# Mutating a nanobody against an SH3 domain-containing protein

The target is an SH3 domain-containing protein: MKTFQTLAAAAVITAAAFAGAPAANAATTSELGCPRPRVANVDTGYVTMVGSFNLKAGPYAGGRCAVITRLAKGTVLYVHCWVLNSYRTPWAYARVKGTGTHGWMSVDNVRYGKNLNFLKCPGSEL

Starting nanobody, numbered sequentially rather than by an antibody scheme: QVQLVESGGGLVQAGDSLRLSCAASGLTGSPPYMGWFRQAPGREREFVASIYRDGGITYGTDSVKGRFAISRDNAKNTMYLQMNSLKPEDTAVYYCAALGILSDGRSSMYWGQGTQVTVSS

A model of the two together, with the target as the first chain:
Amino acid sequence: MKTFQTLAAAAVITAAAFAGAPAANAATTSELGCPRPRVANVDTGYVTMVGSFNLKAGPYAGGRCAVITRLAKGTVLYVHCWVLNSYRTPWAYARVKGTGTHGWMSVDNVRYGKNLNFLKCPGSEL
Amino acid sequence: QVQLVESGGGLVQAGDSLRLSCAASGLTGSPPYMGWFRQAPGREREFVASIYRDGGITYGTDSVKGRFAISRDNAKNTMYLQMNSLKPEDTAVYYCAALGILSDGRSSMYWGQGTQVTVSS
């Protein structure tokens, strides 16, 4: 019997496996495509958002790094450390005031407040 | 108006030394970061050395680390690059860069116009 009847039924099961896998793969691919320097909470200062911008999973603009959340103008961030990225642009790793949410923000998008010593992240290469 | 002004470049022989200076003006306080980058014709701008306000120093390659020494004078907002044992491969335009903070709290990376260093064999 050359019908491969056993066949098509098994292939249908494969399709169900794909339905479960895509979400996991998408999340994994997103994290792997975004360089993430090693960070530490070594600074004591804060910054304030000058407009509405995305908090990023890594120190790069655009689709290279996933958006964690959008921050409104006036949001306060407690800065942990900063880096220059490979495009020579400065980014801060920070925690959103009143939350446990951490992420990267371009320093172009913030106004510096008090007690910020501008200490580099341990993973900074420049 | 923020300005970074490089000086000390010139034409020298292989094995000679040069000292580059970068004076920063128009900033609030000492820059948290100052660095030297260089660009040879037809090549990408490459990192040479950096110095942080807290004294942290990074060099771009082992060859530079053994021959070049970066320093800064925070009172004058001036950075220096002592370049010893110069090689023809060191020929480039050398650029000063700084993370500058303005009195209103805004910040950016600022760049100088560059100074030419030419090392003849």
């Amino acid at each position: 019997m050359k019908t491969f009847q056993t066949l098509a039924a098994a292939a249908v099961i494969t399709a169900a496996a794909f339905a479960g896998a895509p979400a996991a793969n998408a999340a994994t691919t997103s994290e792997l495509g975004c360089p993430r320097p090693r960070v530490a909470n070594v600074d004591t200062g804060y910054v304030t958002m000058v407009g509405s911008f995305n908090l990023k999973a890594g120190p790069y603009a655009g689709g290279r790094c996933a958006v964690i959340t959008r921050l409104a103008k006036g949001t306060v961030l407690y800065v942990h450390c900063w880096v220059l990225n490979s495009y020579r642009t400065p980014w801060a790793y920070a925690r959103v005031k009143g939350t446990g949410t951490h992420g990267w923000m371009s320093v172009d998008n913030v106004r510096y407040g008090k007690n910020l010593n501008f200490l580099k992240c341990p993973g900074s290469e420049l | 108006q923020v300005q970074l002004v490089e000086s000390g470049g010139g034409l020298v022989q292989a094995g000679d030394s040069l000292r580059l200076s970068c004076a920063a003006s128009g900033l609030t306080g000492s820059p948290p970061y100052m660095g030297w980058f260089r660009q040879a014709p037809g090549r990408e701008r490459e990192f040479v050395a950096s110095i942080y306000r807290d004294g942290g120093i990074t060099y771009g390659t082992d060859s530079v680390k053994g021959r070049f020494a970066i320093s800064r004078d925070n009172a004058k907002n001036t950075m220096y690059l002592q370049m010893n044992s110069l090689k023809p491969e060191d020929t480039a335009v050398y650029y000063c860069a700084a993370l500058g903070i303005l009195s209103d709290g805004r910040s950016s990376m600022y760049w100088g116009q560059g100074t030419q260093v030419t090392v003849s064999s």

Every structure and effect here is predicted, and none is measured.

## Y52F, S108K

With Y52F and S108K, predicted binding goes sharply downward from the starting nanobody, which is our reference. Originally, Y52 in CDR2 rests against target W82 and K120, while S108 in CDR3 only grazes target D108. The variant cannot be placed reliably on the target, so contacts cannot tell us whether the lost tyrosine hydroxyl or the new lysine matters more. Neither mutation is kept.

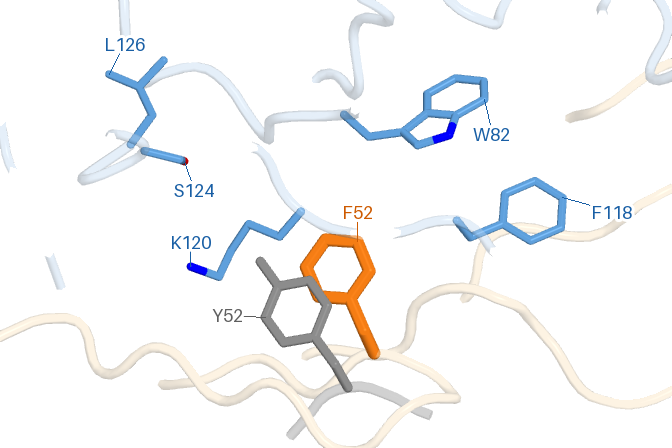
Y52F near target W82, F118 and K120, with the old side chain gray, the new one orange and target residues blue. Dashes in these pictures mark polar contacts in a single prediction; a bond that most other predictions lack is treated as absent in the text.

## T58G, R106Q, S108I

The T58G/R106Q/S108I variant's predicted grip is far looser than the reference's. In the reference, CDR2's T58 hydrogen-bonds to target K120, and CDR3's R106 touches target V50 and hydrogen-bonds to the backbone of target D108. Removing the hydroxyl and shortening the arginine could cost both bonds, though there is no dependable model to check. The reference stands.

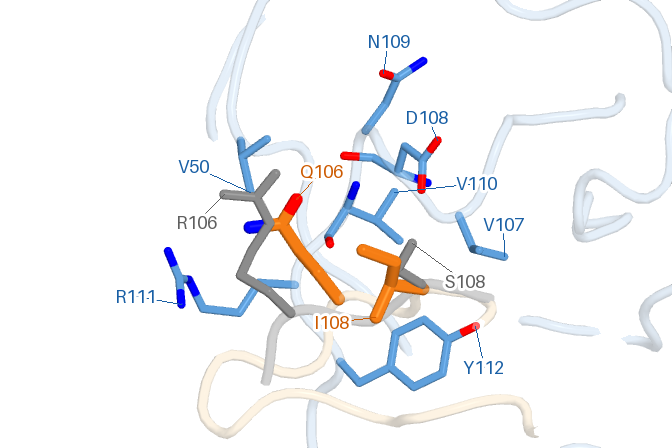
R106Q and S108I, overlaid on the reference pose, near target V50, D108 and R111.

## S50D, G105D, S107V

Variant S50D/G105D/S107V shows a predicted gain in affinity. In CDR2, S50 hardly reaches target L126, whereas D50 forms a salt bridge with target K120. In CDR3, D105 keeps glycine's backbone hydrogen bond to target Y112 and adds contact with target R111. Binder position 107 goes from skimming the surface to nestling against the target's own V107, Y112 and F118.

Binder Y52 also trades its packing against target W82 and K120 for contact with F118 and a hydrogen bond to that residue's backbone. Pairing a charge and covering a hydrophobic patch are both plausible benefits, but their shares cannot be separated. This variant becomes the reference.

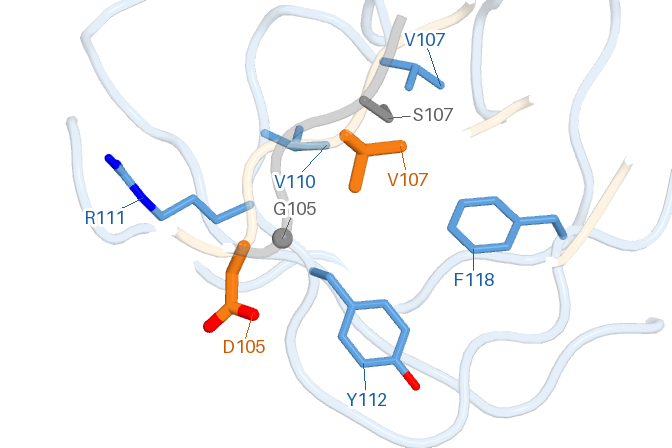
S107V and G105D beside target V107, R111, Y112 and F118.

## D50F, T58V, L99F

Carrying D50F, T58V and L99F, the binder is predicted to interact far more weakly than the reference does. F50 meets target L84 instead of pairing with K120, and V58 has no lasting contact, so the target lysine loses two polar partners. In CDR3, F99 retains leucine's contacts with target W82 and F118 and adds P90 and V107, while the whole pose shifts. The extra hydrophobic contact apparently cannot compensate, and all three mutations are dropped.

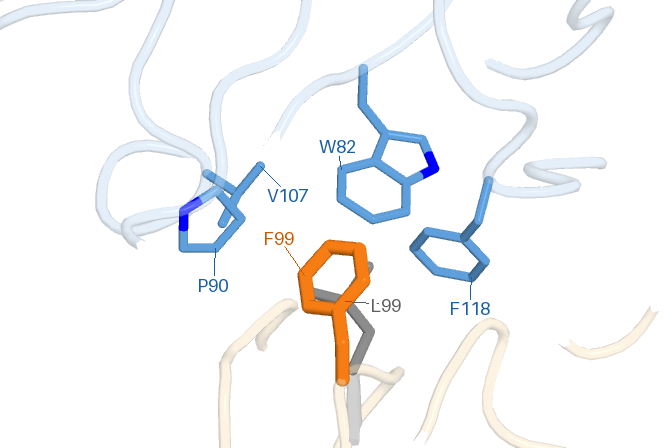
L99F among target W82, P90, V107 and F118.

## I101R, V107Y, M109F

For the CDR3 mutations I101R, V107Y and M109F, the direction of predicted binding is steeply downward. R101 keeps isoleucine's contact with target Y112 but loses F118. Y107 still touches both of those rings but loses target V107, and F109 meets the same target residues as methionine: W82, L84 and P90. The larger rings may fit less well, although these modest contact changes do not fully explain the drop. The reference is unchanged.

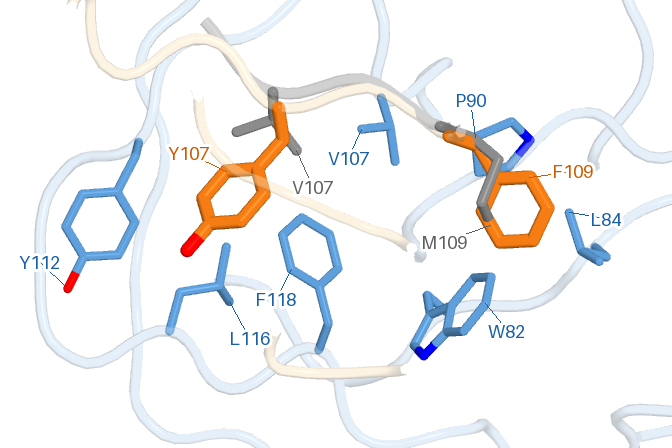
V107Y and M109F with target W82, L84, P90, Y112 and F118.

## L99Y, R106F, M109W

The L99Y/R106F/M109W variant's modelled hold is much looser than the reference's, and it is discarded. Binder L99 and M109 normally share target W82, so enlarging both may crowd that surface. Phenylalanine at 106 also lacks arginine's hydrogen-bond donors for the backbone of target D108. These remain guesses, since no trustworthy pose emerges.

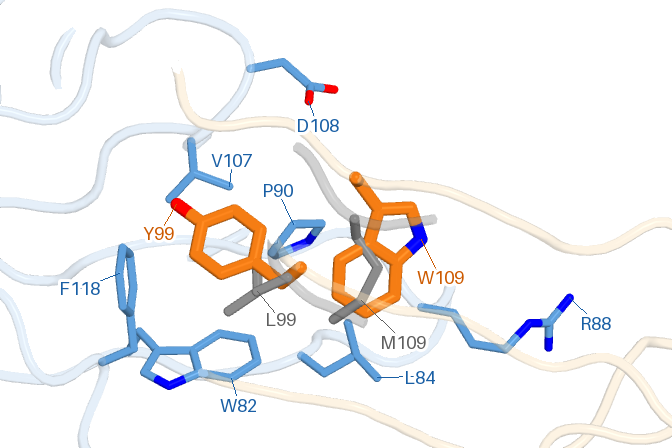
M109W and L99Y around target W82, L84, P90 and F118.

## I101K, S108H

Set against the target, variant I101K/S108H gives a computed gain in affinity. K101 stays on target Y112 and gives up isoleucine's contact with F118. H108 preserves the serine's hydrogen bond to target D108 and also leans against that residue, while binder L99 picks up target P90.

Lysine's long hydrocarbon stem can lie along a ring with its charge in water, which may explain why it is tolerated. That also suggests positive charge at 101 was not the main problem in the I101R variant. Both mutations enter the reference.

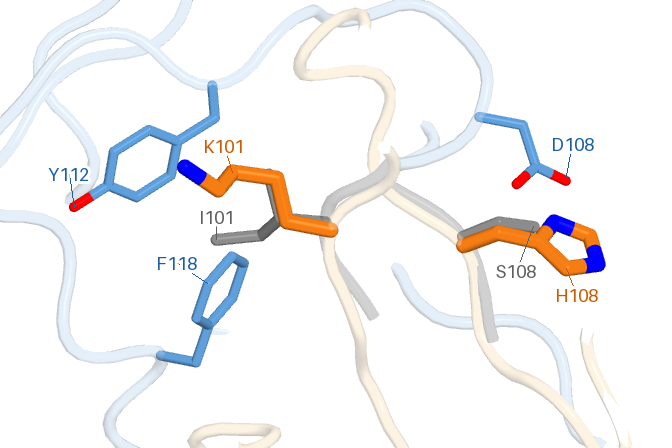
I101K and S108H with target D108, Y112 and F118.

## Y52E, V107G

With Y52E and V107G, the binder forms a far weaker predicted interaction than the reference. E52 keeps a hydrogen bond to the backbone of target K120 but loses tyrosine's contacts with F118 and L119. G107 gains a backbone hydrogen bond to target V107, yet gives up valine's packing against that residue and F118. Uncovering target F118 from two directions is a likely cost. Neither mutation carries forward.

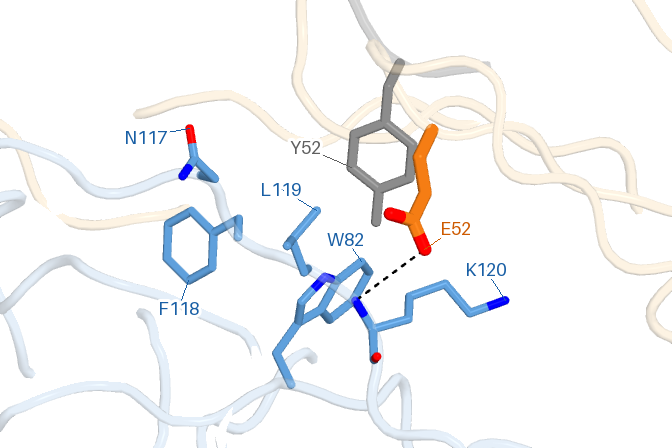
Y52E near target W82, F118, L119 and K120.

## Y33I, R106V, M109R

Y33I, R106V and M109R send predicted binding far downward, leaving the reference in place. The mutations remove the CDR1 tyrosine that lies against target W82, take away the arginine bonded to target D108, and put a charge where methionine covers target W82, L84 and P90. Each could hurt, but the variant's placement is too uncertain to say which does.

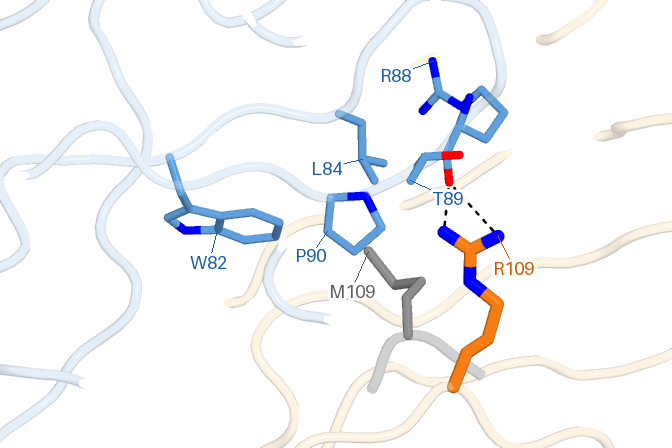
M109R near target W82, L84, R88 and P90.

## Y52F, D105P

The Y52F/D105P variant is expected to grip far more loosely than the reference. There, Y52 hydrogen-bonds to the backbone of target F118 and K120, and D105 pairs backbone to backbone with target Y112. Phenylalanine has no hydroxyl, and proline restricts the backbone and removes its NH, so both attachments could suffer. No reliable complex is available to confirm this, and the variant is set aside.

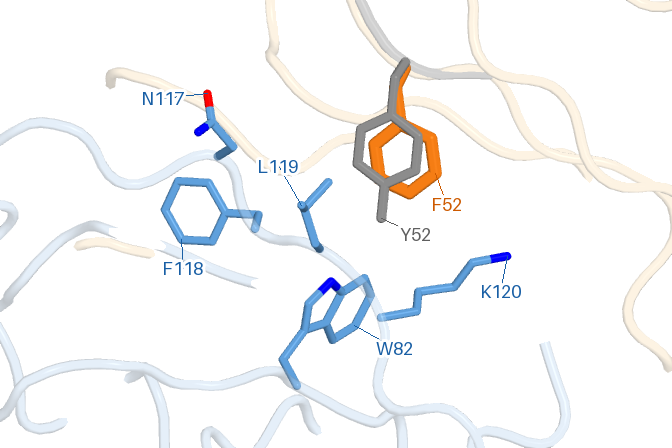
Y52F, superimposed on the reference pose, with target W82, F118, L119 and K120.

## L102G, H108S

Variant L102G/H108S comes out with a predicted gain in affinity. Neither leucine nor glycine at CDR3 position 102 makes persistent contact with the target. Restoring S108 keeps the hydrogen bond to target D108 without histidine's extra packing.

Elsewhere, binder V107 gains packing and a backbone hydrogen bond with target V110, while framework W111 loses target R88. Glycine may let the loop settle against the target strand, though its effect is not isolated. This is the new reference.

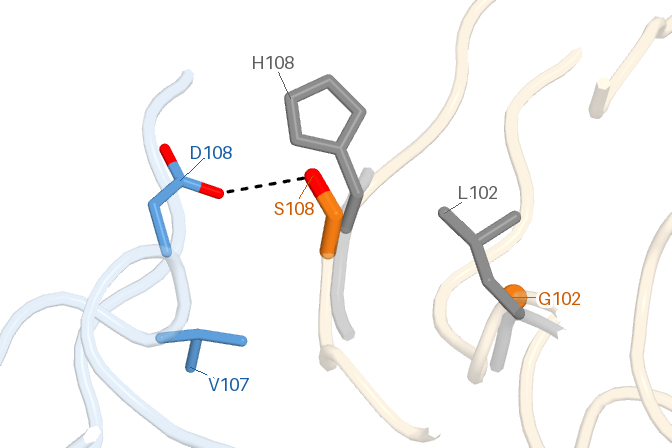
H108S and L102G, shown with target V107 and D108.

## Y33A, D105Y

Carrying Y33A and D105Y, the binder has a much weaker computed interaction than the reference. A33 still touches target W82, and Y105 retains aspartate's contacts with target R111 and Y112. However, binder Y52 and R106 lose their bonds to the backbone of target F118 and D108, respectively, and binder V107 stops packing against target V110. The disturbance seems to spread beyond the mutated sites, and neither mutation is kept.

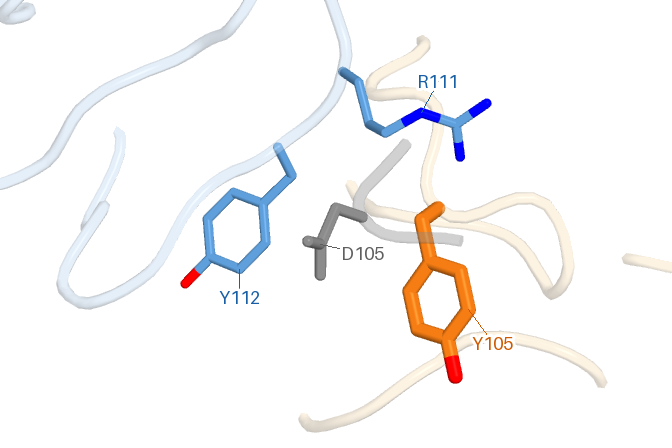
D105Y beside target R111 and Y112.

## Y33N, L99Y

Under Y33N and L99Y, predicted binding falls steeply, so the reference stays. Both original residues touch target W82, and L99 also reaches target P90 and F118. A small amide and a bulky phenol may suit this nonpolar surface poorly, but the modelling settles on no clear arrangement.

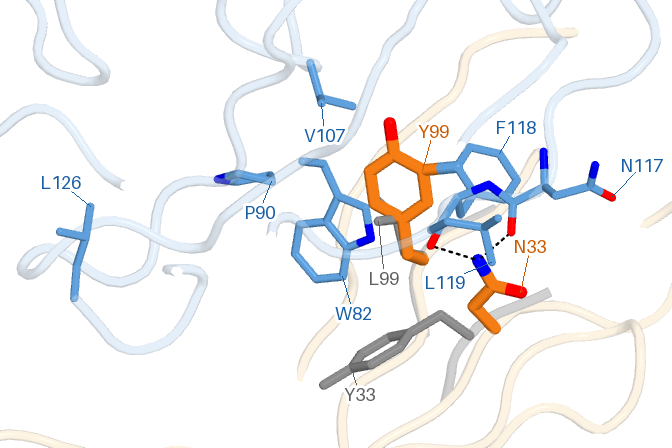
L99Y and Y33N around target W82, P90 and F118.

## D105Y, V107R

The D105Y/V107R variant's predicted hold is far looser than the reference's, and it is dropped. Binder V107 normally sits among target V107, V110, R111, Y112 and F118. Arginine would bring a long, charged chain into this mostly hydrophobic site, near another arginine. The new contacts are unresolved, however, and D105Y may contribute too.

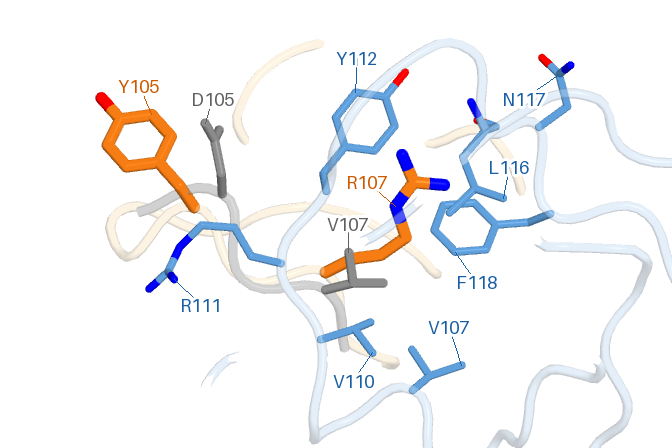
V107R and D105Y, overlaid on the reference pose, near target V110, R111, Y112 and F118.

## Y33R, Y52S, D105R

Variant Y33R/Y52S/D105R shows a large predicted loss in affinity and is not retained. It removes two rings that together cover target W82, F118 and L119, and turns the negative charge beside target R111 positive. Lost packing and repulsion are reasonable suspects, although no credible bound structure shows them.

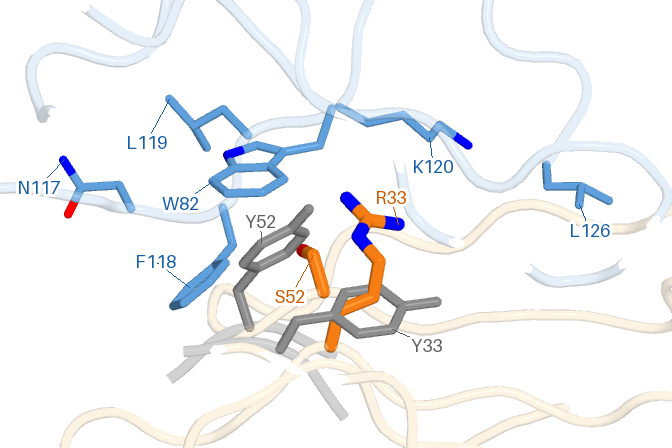
Y52S and Y33R near target W82, F118, L119 and K120.

## P32L, D104N

With P32L and D104N, the modelled interaction is far weaker than the reference's. In CDR1, P32 lies against target N117 and F118, whereas L32 meets target Y112 instead. In CDR3, the backbone of D104 hydrogen-bonds to target R111, which N104 only brushes. Binder V107 also loses its packing with target V110, suggesting that the loops sit differently. The reference stands.

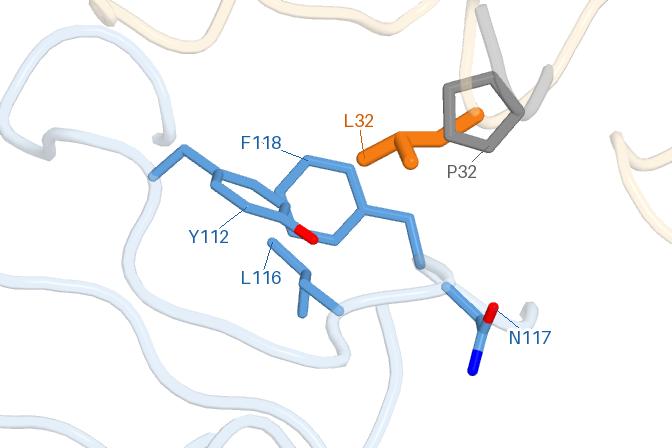
P32L with target Y112, L116, N117 and F118.

## D50E, R106D

For D50E and R106D, predicted binding heads sharply downward. E50 keeps the charge that pairs with target K120 but lengthens the side chain. D106 could ease the arginine's repulsion with target R111, yet would probably sacrifice its contact with target V50 and its bond to the backbone of target D108. Without a dependable pose the cause stays open, and neither mutation is kept.

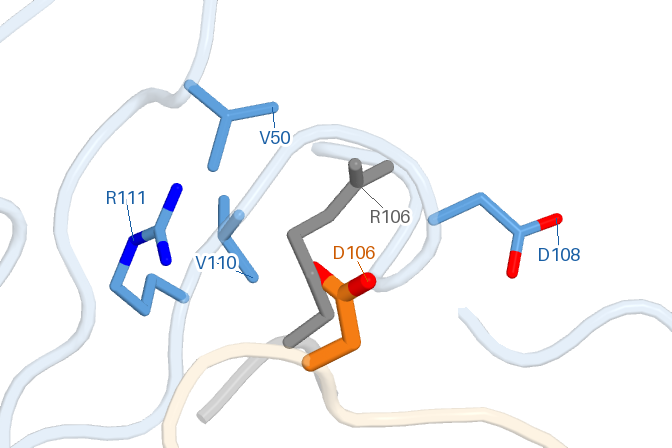
R106D near target V50, D108, V110 and R111.

## What this target wants from a binder

The best design carries S50D, I101K, L102G, G105D and S107V, with position 108 back at serine. Its interface is confidently modelled, and it is predicted to bind far better than the starting nanobody.

Its sequence: QVQLVESGGGLVQAGDSLRLSCAASGLTGSPPYMGWFRQAPGREREFVADIYRDGGITYGTDSVKGRFAISRDNAKNTMYLQMNSLKPEDTAVYYCAALGKGSDDRVSMYWGQGTQVTVSS

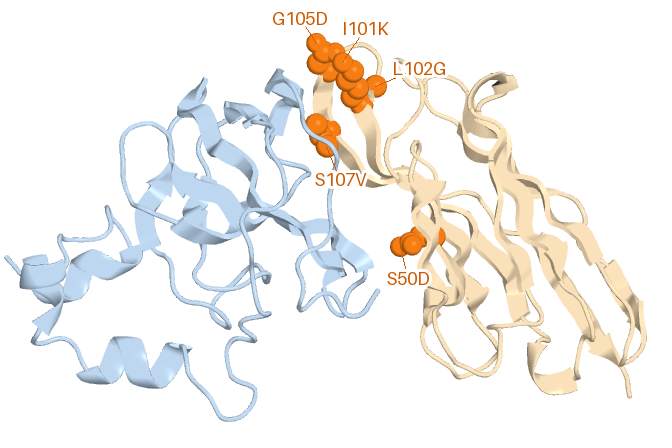
The final complex, with the target pale blue, the binder pale orange and side chains that differ from the start as orange spheres.

Because mutations always come in groups, preferences at single positions are inferences. On the target's hydrophobic surface, the predictions favor moderately sized nonpolar side chains: binder L99 and M109 around target W82 and P90, and binder V107 against target V110, Y112 and F118. Binder P32 and Y33 extend this cover, and framework F37 and F47 reach target L126.

Around that core, they favor specific polar partners. Binder D50 and T58 hold target K120, while Y52 supplies both a ring and a hydroxyl near target F118. Binder R106 and S108 bond to target D108, and the backbones of binder D104, D105 and V107 attach to the target strand from V110 to Y112. Lysine at binder position 101 and glycine at 102 are compatible with this arrangement.

The predictions disfavor variants that put aromatics at binder positions 99, 107 or 109, arginine at 107 or 109, or proline or a bulky residue at 105. The same goes for those that replace Y33, Y52 or R106, or strip target K120 of its polar partners.